A nanobody against an MGMT family protein from Neisseriales

The target was a protein of the MGMT family from the bacterial order Neisseriales, or possibly one domain of it.

Target sequence: MVSAATIKEAVYLVVAAIPSGHVMTYGDIAAMAGWPGRARMVGQLLGSLPEDTQLPWWRVVNAGRTISRRGLTGHDDLQRLILVEEGVTFETNHKIPLRYFYRPASVG

The binder was a nanobody (VHH), numbered here sequentially along its chain rather than by an antibody convention.

Starting sequence: EVQLVESGGGLVQAGGSLRLSCVASGITIENRHLAWYRQPPGNERDWVATIIGEGTVYADSVKGRFTVSRDNAKNTLYLQMNSLEPEDTATYYCWDYKENIWGQGTLVTVSS

Predicted complex (target, then binder):
């Protein structure tokens, strides 16, 4: 018997599939995981990851195509540095160009 | 075989300084994504600092006090720790992102 994956497992699978040098929004991840409209839940799940996680949390950005500042931890600076290393070029307004957004062919 | 070996930990008074070393073998550290983490006693491992290429970033708790650098000729990553506080007491680990390899850790104890 095949059981449905939990929402957490589904979100993690979507995030794990984002290729290096590409990003997705919280909302796109929620929709792809089967829960459209649940972007805030995705943010909460990613925020609970351990500091040494191998999940590519840095490839997830807000709907405005920017990195969200999350307190005074420095993780927004870390996220930016990792994305630049992966080949992402930020626009002067700090937005990530649409060409870096991962869009599987089945969006239709 | 990829290995990372940390050293330079020890007991130091608050306000003091210490430099940690992480010697790499099996990889060339130049331009690599490397990081320092620390695990305070009884707590989870926390991110400290990252170096990628020439870029460096720091956790807010250590910004201005700690400096990460590398010496490509010695294949060694450094963490210079200044103005140490008792809250900096932890086992410090270096980490290589690409191979997902951790060192064994080096203990830093900061006494008040």
């Amino acid at each position: 018997m095949v059981s449905a994956a939990t929402i957490k497992e589904a979100v993690y699978l979507v995030v794990a599939a984002i290729p290096s040098g590409h990003v997705m929004t919280y909302g796109d991840i929620a929709a792809m995981a089967g829960w459209p409209g649940r972007a805030r839940m995705v943010g909460q799940l990613l925020g609970s990851l351990p500091e040494d996680t191998q999940l590519p949390w840095w490839r997830v950005v807000n709907a405005g195509r920017t990195i969200s500042r999350r307190g005074l931890t420095g993780h927004d600076d870390l996220q930016r540095l990792i994305l630049v290393e992966e080949g992402v070029t930020f626009e002067t307004n700090h937005k990530i160009p649409l060409r870096y957004f991962y869009r599987p062919a089945s969006v239709g | 075989e990829v290995q990372l070996v940390e050293s330079g930990g020890g007991l130091v008074q608050a306000g003091g300084s210490l430099r940690l070393s992480c010697v790499a073998s099996g990889i060339t550290i130049e331009n690599r994504h490397l990081a320092w983490y620390r695990q305070p006693p009884g707590n989870e491992r926390d991110w400290v600092a990252t170096i990628i290429g020439e870029g460096t970033v720091y956790a807010d708790s250590v910004k201005g006090r700690f400096t990460v650098s590398r010496d490509n000729a010695k294949n060694t990553l450094y963490l210079q720790m200044n103005s140490l506080e008792p809250e900096d007491t932890a086992t410090y680990y270096c980490w290589d992102y690409k191979e997902n390899i951790w060192g064994q850790g080096t203990l830093v104890t900061v006494s008040s």

The target's site had a helical part, made of His75, Asp77, Leu78, Leu81, Ile82 and Glu85, which offered greasy side chains between acidic ones. The rest lay in loops: Glu51 to Gln54, Trp58, and Gly71 to Gly74. The starting binder met the helical part with CDR1, CDR2 and framework residues, and the loops with CDR3 and more of the framework.

All structures and binding outcomes described here were computed, not measured. Each round applied mutations to the best design so far, called the reference. Mutated positions always belong to the binder.

Round 1. Tyrosine in place of Thr50, with isoleucine in place of Tyr97, made the binder far inferior to the reference in predicted binding. Thr50 in CDR2 had rested against the target's Leu78, and Tyr97 in CDR3 against its Trp58. The variant could not be placed reliably, so its contacts were unknown. A tyrosine ring may have been too large for the space beside Leu78, though either mutation could have been responsible.

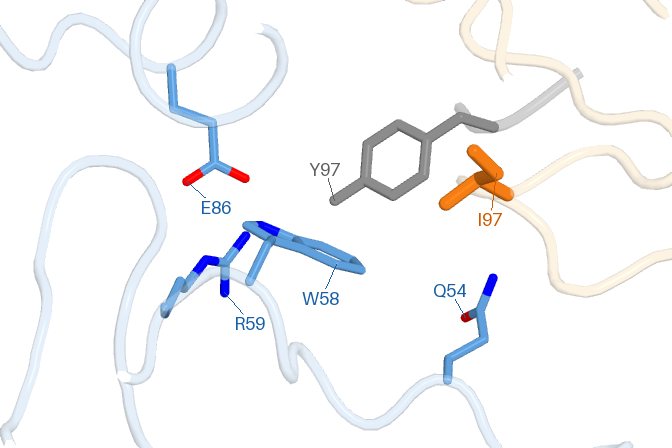
Isoleucine in place of Tyr97 near the target's Gln54, Trp58, Arg59 and Glu86, with the old side chain gray, the new one orange and target residues blue. Each close-up shows one of several predicted models, with close polar atoms joined by dashes; the text follows the consensus of the predictions, so the two can differ.

Round 2. The interaction between the target and the variant with isoleucine in place of Gly55 and asparagine in place of Ala59 was predicted to suffer greatly. These CDR2 residues had only grazed the target's Leu81 and Thr73, respectively, and no dependable complex emerged. Glycine permits backbone angles that branched residues resist, so the loop's shape may have been disturbed.

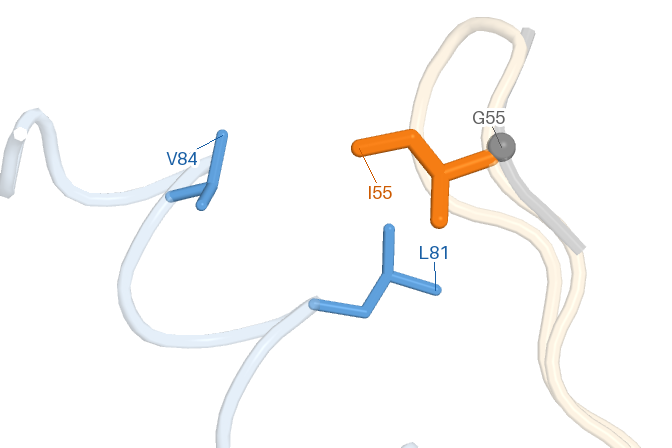
Isoleucine in place of Gly55, laid onto the earlier pose, with the target's Leu81 and Val84.

Round 3. Leucine in place of Thr56 and threonine in place of Asn100 pushed predicted binding sharply downward. Thr56 had brushed the target's Leu81, while Asn100 in CDR3 had touched and hydrogen-bonded to its Gln54. Threonine is shorter than asparagine and might have missed that bond, but the variant's position was too uncertain to tell.

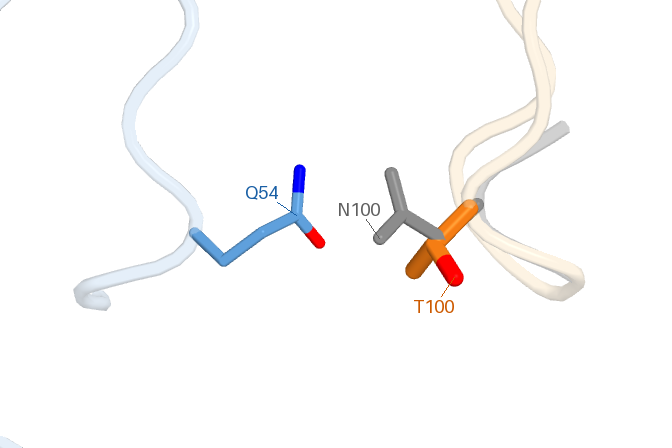
Threonine in place of Asn100, laid onto the earlier pose, with the target's Gln54.

Round 4. With leucine in place of Gly55 and phenylalanine in place of Tyr58, modelled binding was much worse than that of the reference. The binder's Tyr58 had lain at the edge of the target's Thr73 and Gly74, and lost only a hydroxyl. No trustworthy arrangement was found. As in round 2, a greasy side chain near the target's Leu81 accompanied a loss, again suggesting that position 55 needed its glycine.

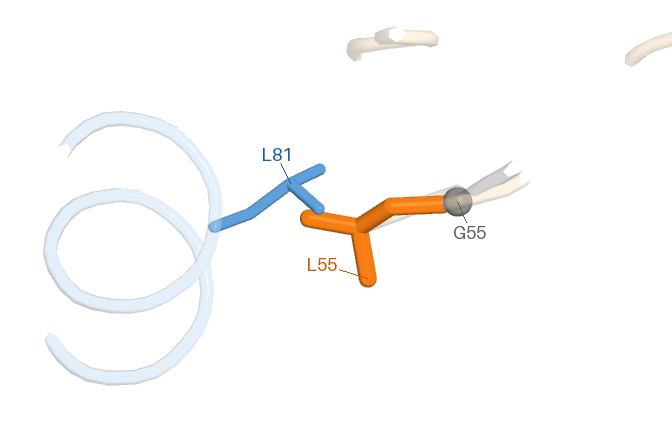
Leucine in place of Gly55, superposed on the earlier pose, with the target's Leu81.

Round 5. Tryptophan in place of Ile52, again with phenylalanine in place of Tyr58, left the binder inferior to the reference in the prediction. Ile52 in CDR2 had nestled against the target's Leu81, Ile82 and Glu85, a good setting for a compact aliphatic group. The variant had no well-defined pose. The indole may have fitted poorly, although the missing hydroxyl at position 58 was also a suspect.

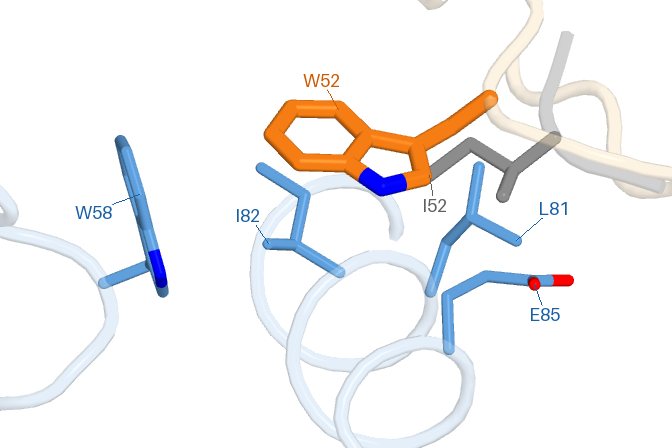
Tryptophan in place of Ile52, with the target's Trp58, Leu81, Ile82 and Glu85.

Round 6. The interaction between the target and the variant with alanine in place of Val57 and arginine in place of Lys98 was predicted to benefit greatly. Ala57 in CDR2 kept valine's contacts with the target's Asp77, Leu78 and Leu81, while neither residue at CDR3 position 98 touched the target steadily. A lone methyl group may have let CDR2 sit more comfortably against the helix, but an indirect effect of arginine could not be excluded. Both mutations were carried forward.

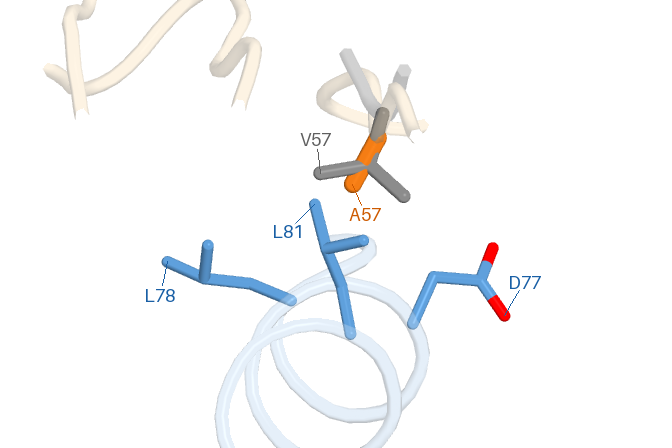
Alanine in place of Val57, with the target's Asp77, Leu78 and Leu81.

Round 7. Tryptophan in place of Thr56 and asparagine in place of Trp95 left computed binding about where it was. Trp56 merely skimmed the target's Leu81, as threonine had, and Asn95 in CDR3 gave up a light touch on its Asp52 and Gln54. In the framework, Trp47 gained a backbone hydrogen bond to the target's Glu51, while Tyr37 lost its bond and packing there and Asp60 slipped off the target's Leu72. These changes may have roughly cancelled, and the reference was kept.

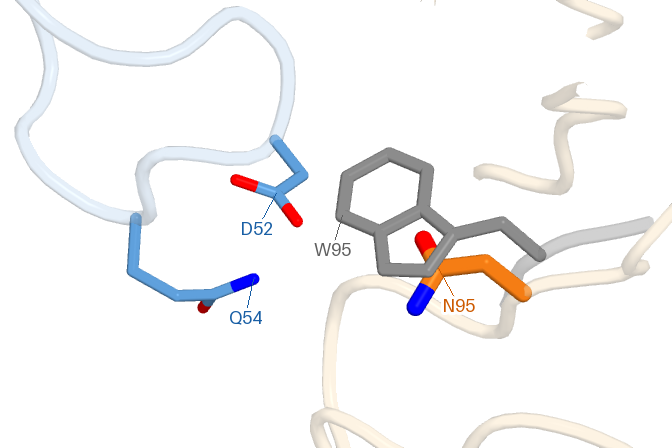
Asparagine in place of Trp95, with the target's Asp52 and Gln54.

Round 8. With serine in place of Thr50 and glutamate in place of Gly55, predicted binding was far worse than that of the reference. The complex could not be modelled with confidence. Serine lacked a methyl group that may have served the contact with the target's Leu78, and glutamate both removed the glycine and brought negative charge toward an already acidic helix.

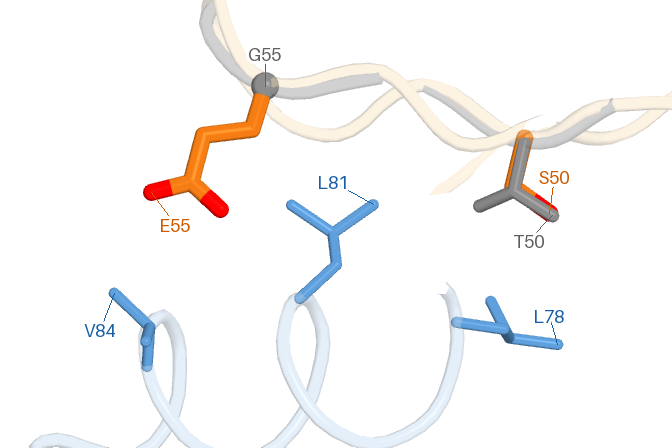
Serine in place of Thr50 and glutamate in place of Gly55, laid onto the earlier pose, with the target's Leu78, Leu81 and Val84.

Round 9. Isoleucine in place of Thr50, with histidine in place of Ile52, was expected to make the binder far inferior to the reference. Both original residues had lain on the helix's greasy face, and the variant found no reliable seat. Histidine's polar ring was plausibly a poor partner for the target's Leu81 and Ile82, while isoleucine may have crowded its Leu78.

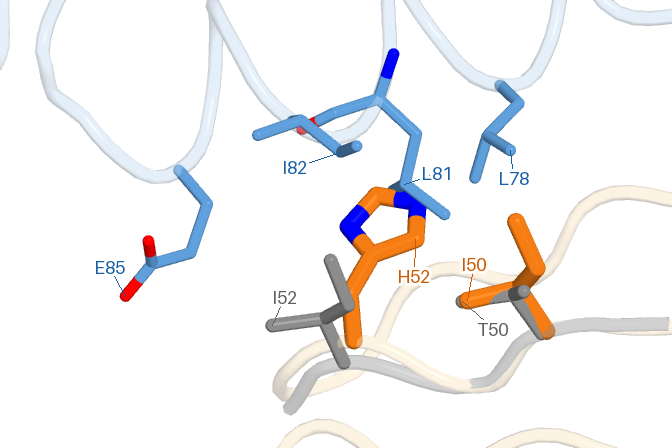
Histidine in place of Ile52 and isoleucine in place of Thr50, superposed on the earlier pose, with the target's Leu78, Leu81, Ile82 and Glu85.

Round 10. The interaction between the target and the variant with valine in place of Thr56 and tryptophan in place of Ala57 suffered heavily in the prediction. No credible pose resulted. Position 56 had accommodated tryptophan in round 7, so suspicion fell more on position 57, where a large ring would probably have collided with the target's Asp77, Leu78 and Leu81.

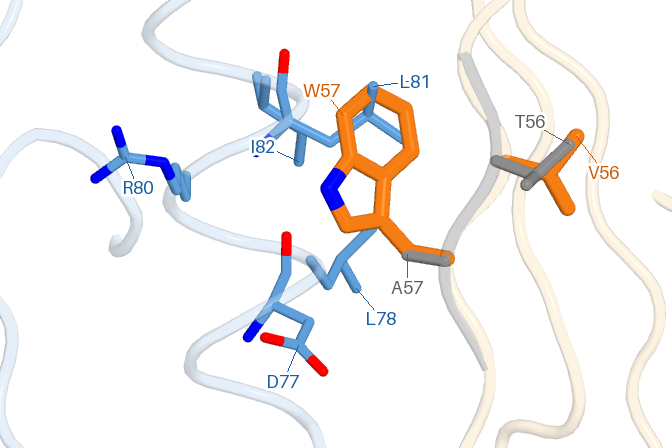
Tryptophan in place of Ala57 and valine in place of Thr56, laid onto the earlier pose, with the target's Asp77, Leu78, Arg80, Leu81 and Ile82.

Round 11. Glutamine in place of Tyr97 and serine in place of Asn100 pushed predicted binding upward. Tyr97 had leaned on the target's Gln54 and Trp58, whereas Gln97 hydrogen-bonded to Gln54 through both backbone and side chain. Asn100 had also lain against Gln54, but Ser100 only brushed it and Asp52. The framework's Trp102 gained a hydrogen bond to the target's Asp52. This polar loop seemed to prefer hydrogen bonding to aromatic packing, though the mutations' separate shares were unknown. Both entered the reference.

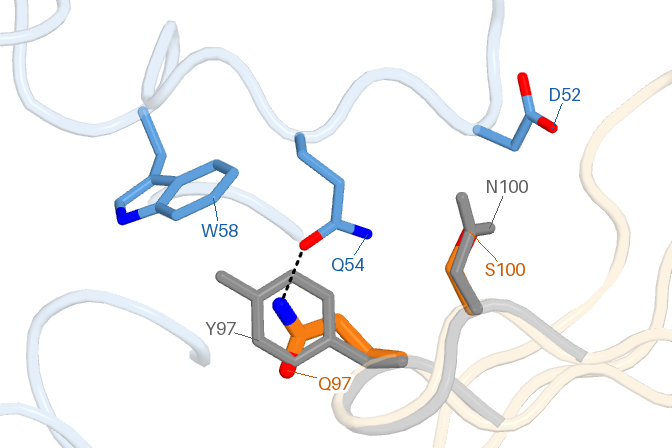
Glutamine in place of Tyr97 and serine in place of Asn100, with the target's Asp52, Gln54 and Trp58.

Round 12. With valine in place of both Thr50 and Thr56, computed binding was much worse than that of the reference. Valine nearly matches threonine in shape and should suit the target's Leu78 and Leu81, yet the pose became uncertain. The old contacts did not explain this, although a threonine hydroxyl may have supported the binder's own structure.

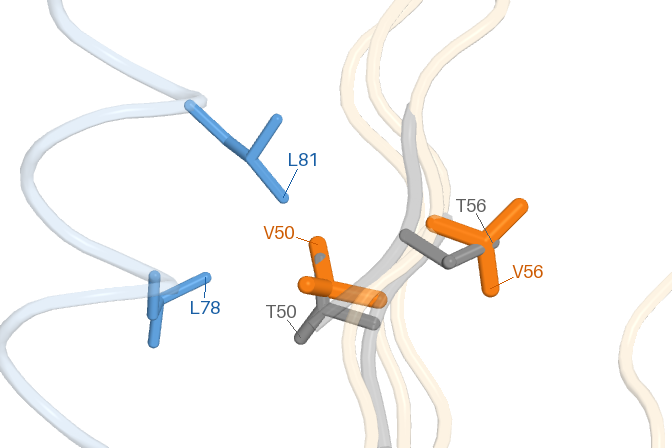
Valine in place of Thr50 and Thr56, with the target's Leu78 and Leu81.

Round 13. Phenylalanine in place of Gln97, with alanine in place of Ser100, made the binder far inferior to the reference in modelled binding. No dependable complex was obtained. Neither new side chain could form hydrogen bonds, so losing glutamine's side-chain bond to the target's Gln54 was a plausible contributor.

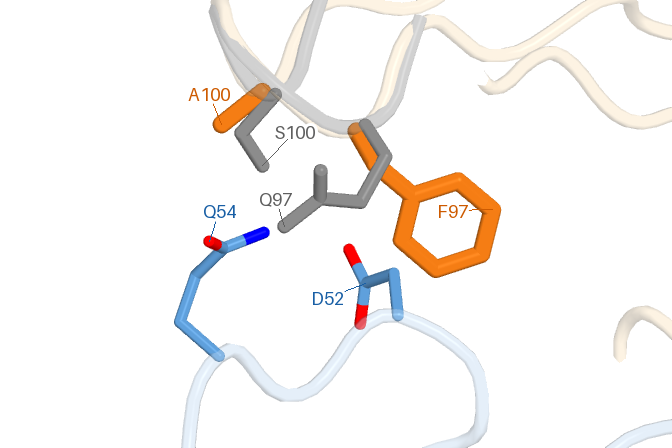
Phenylalanine in place of Gln97 and alanine in place of Ser100, laid onto the earlier pose, with the target's Asp52 and Gln54.

Round 14. The interaction between the target and the variant with tryptophan in place of His33 and asparagine in place of Glu99 was predicted to benefit. His33 in CDR1 had lain against the target's Ile82, and Trp33 kept that contact while reaching its Trp58. Position 99 in CDR3 made no steady contact before or after, though shedding a negative charge may have helped near an acidic site. The gain came despite the binder's Asp60 now lying near the like-charged Asp77 of the target. Both mutations were carried forward.

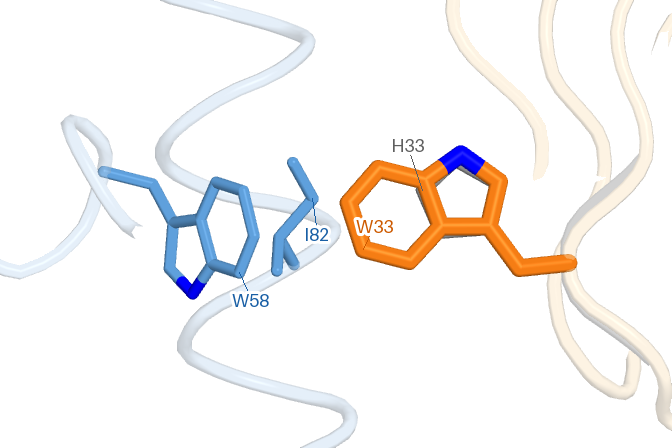
Tryptophan in place of His33, with the target's Trp58 and Ile82.

Round 15. Valine in place of Trp33 and aspartate in place of Ser100 drove predicted binding steeply downward. The variant could not be positioned reliably. Valine was probably too short to span the target's Trp58 and Ile82, and aspartate would have placed negative charge near its Asp52.

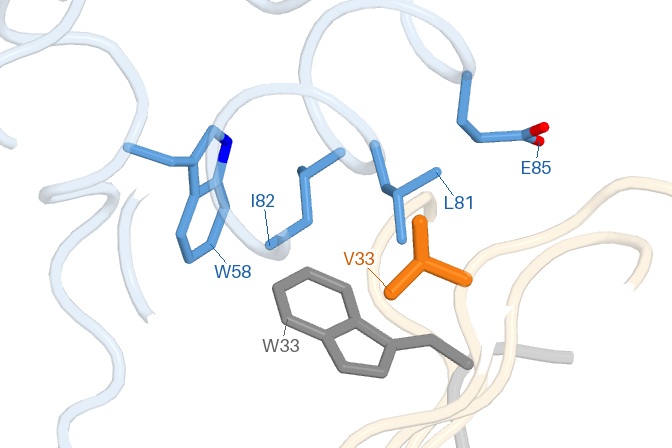
Valine in place of Trp33, with the target's Trp58, Leu81, Ile82 and Glu85.

Round 16. With glutamate in place of Gly53 and alanine in place of Trp95, expected binding was far worse than that of the reference. Gly53 in CDR2 had grazed the target's Glu85, and Glu53 now set a like charge beside it. Ala95 lost tryptophan's packing against the target's Asp52. The hydrogen bonds from the binder's Gln97 side chain to Gln54 and from its Trp102 to Asp52 also disappeared, and its Asp46 came near the target's Glu51. Since replacing Trp95 had been tolerated in round 7, albeit in an earlier design, charge repulsion seemed a likely part of the loss.

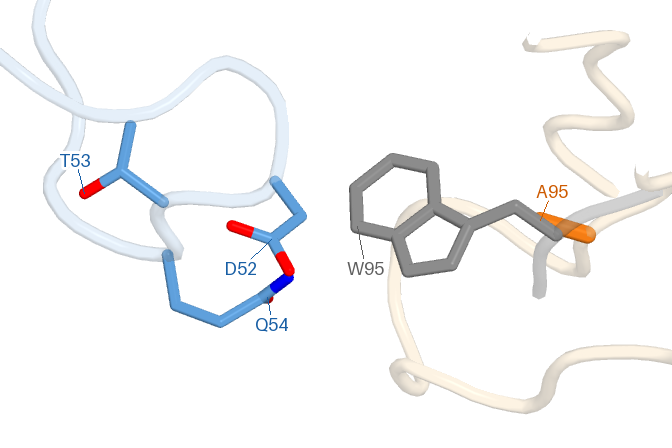
Alanine in place of Trp95, with the target's Asp52, Thr53 and Gln54.

Round 17. Alanine in place of Ile52, with valine in place of Ala57, left the binder far inferior to the reference in predicted binding. No convincing pose emerged. Alanine presumably left a gap against the target's Leu81, Ile82 and Glu85, while valine restored the bulk removed in round 6.

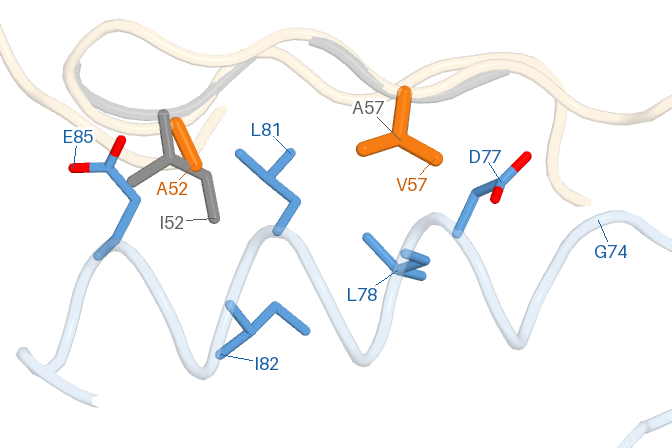
Valine in place of Ala57 and alanine in place of Ile52, superposed on the earlier pose, with the target's Gly74, Asp77, Leu78, Leu81, Ile82 and Glu85.

The best design was that of round 14, which differed from the start by Trp33, Ala57, Gln97, Arg98, Asn99 and Ser100. Its predicted binding was far better than the starting binder's, and its interface was modelled with confidence.

Final sequence: EVQLVESGGGLVQAGGSLRLSCVASGITIENRWLAWYRQPPGNERDWVATIIGEGTAYADSVKGRFTVSRDNAKNTLYLQMNSLEPEDTATYYCWDQRNSIWGQGTLVTVSS

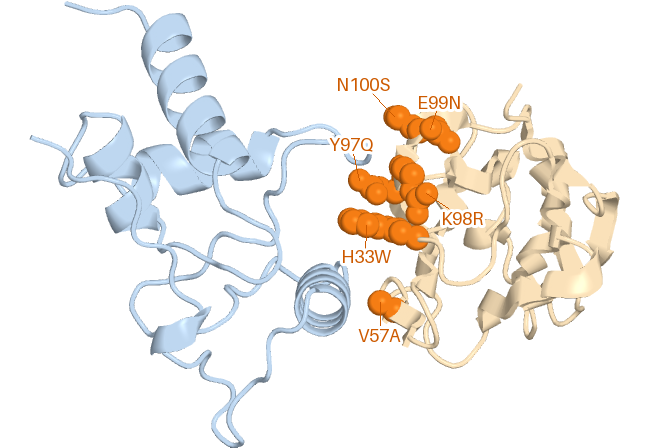
The final complex, with the target pale blue, the binder pale orange and the side chains that differ from the start as orange spheres.

Because mutations came in pairs, the preferences at single positions remained inferences. On the target's helix, the predictions favored closely fitted side chains: the binder's Thr50 against Leu78, its aliphatic Ile52 against Leu81 and Ile82, and a small Ala57 beside Asp77, Leu78 and Leu81. At position 33 they favored a broad aromatic ring bridging the target's Ile82 and Trp58. At the polar loop they favored hydrogen bonds, from the binder's Gln97 to Gln54 and from its Trp102 to Asp52, with Trp95 also resting on Asp52.

The unmutated framework carried much of the remaining interface. Tyr37 met the target's Glu51, Trp47 covered its Gly74, His75 and Leu78, Asp60 paired backbones with its Thr73, and Lys63 formed a salt bridge with its Asp77. The predictions disfavored variants that replaced Thr50, Ile52 or Gly55, enlarged Ala57, put a purely hydrophobic side chain at position 97, or added acidic residues near the target's Asp52 or Glu85.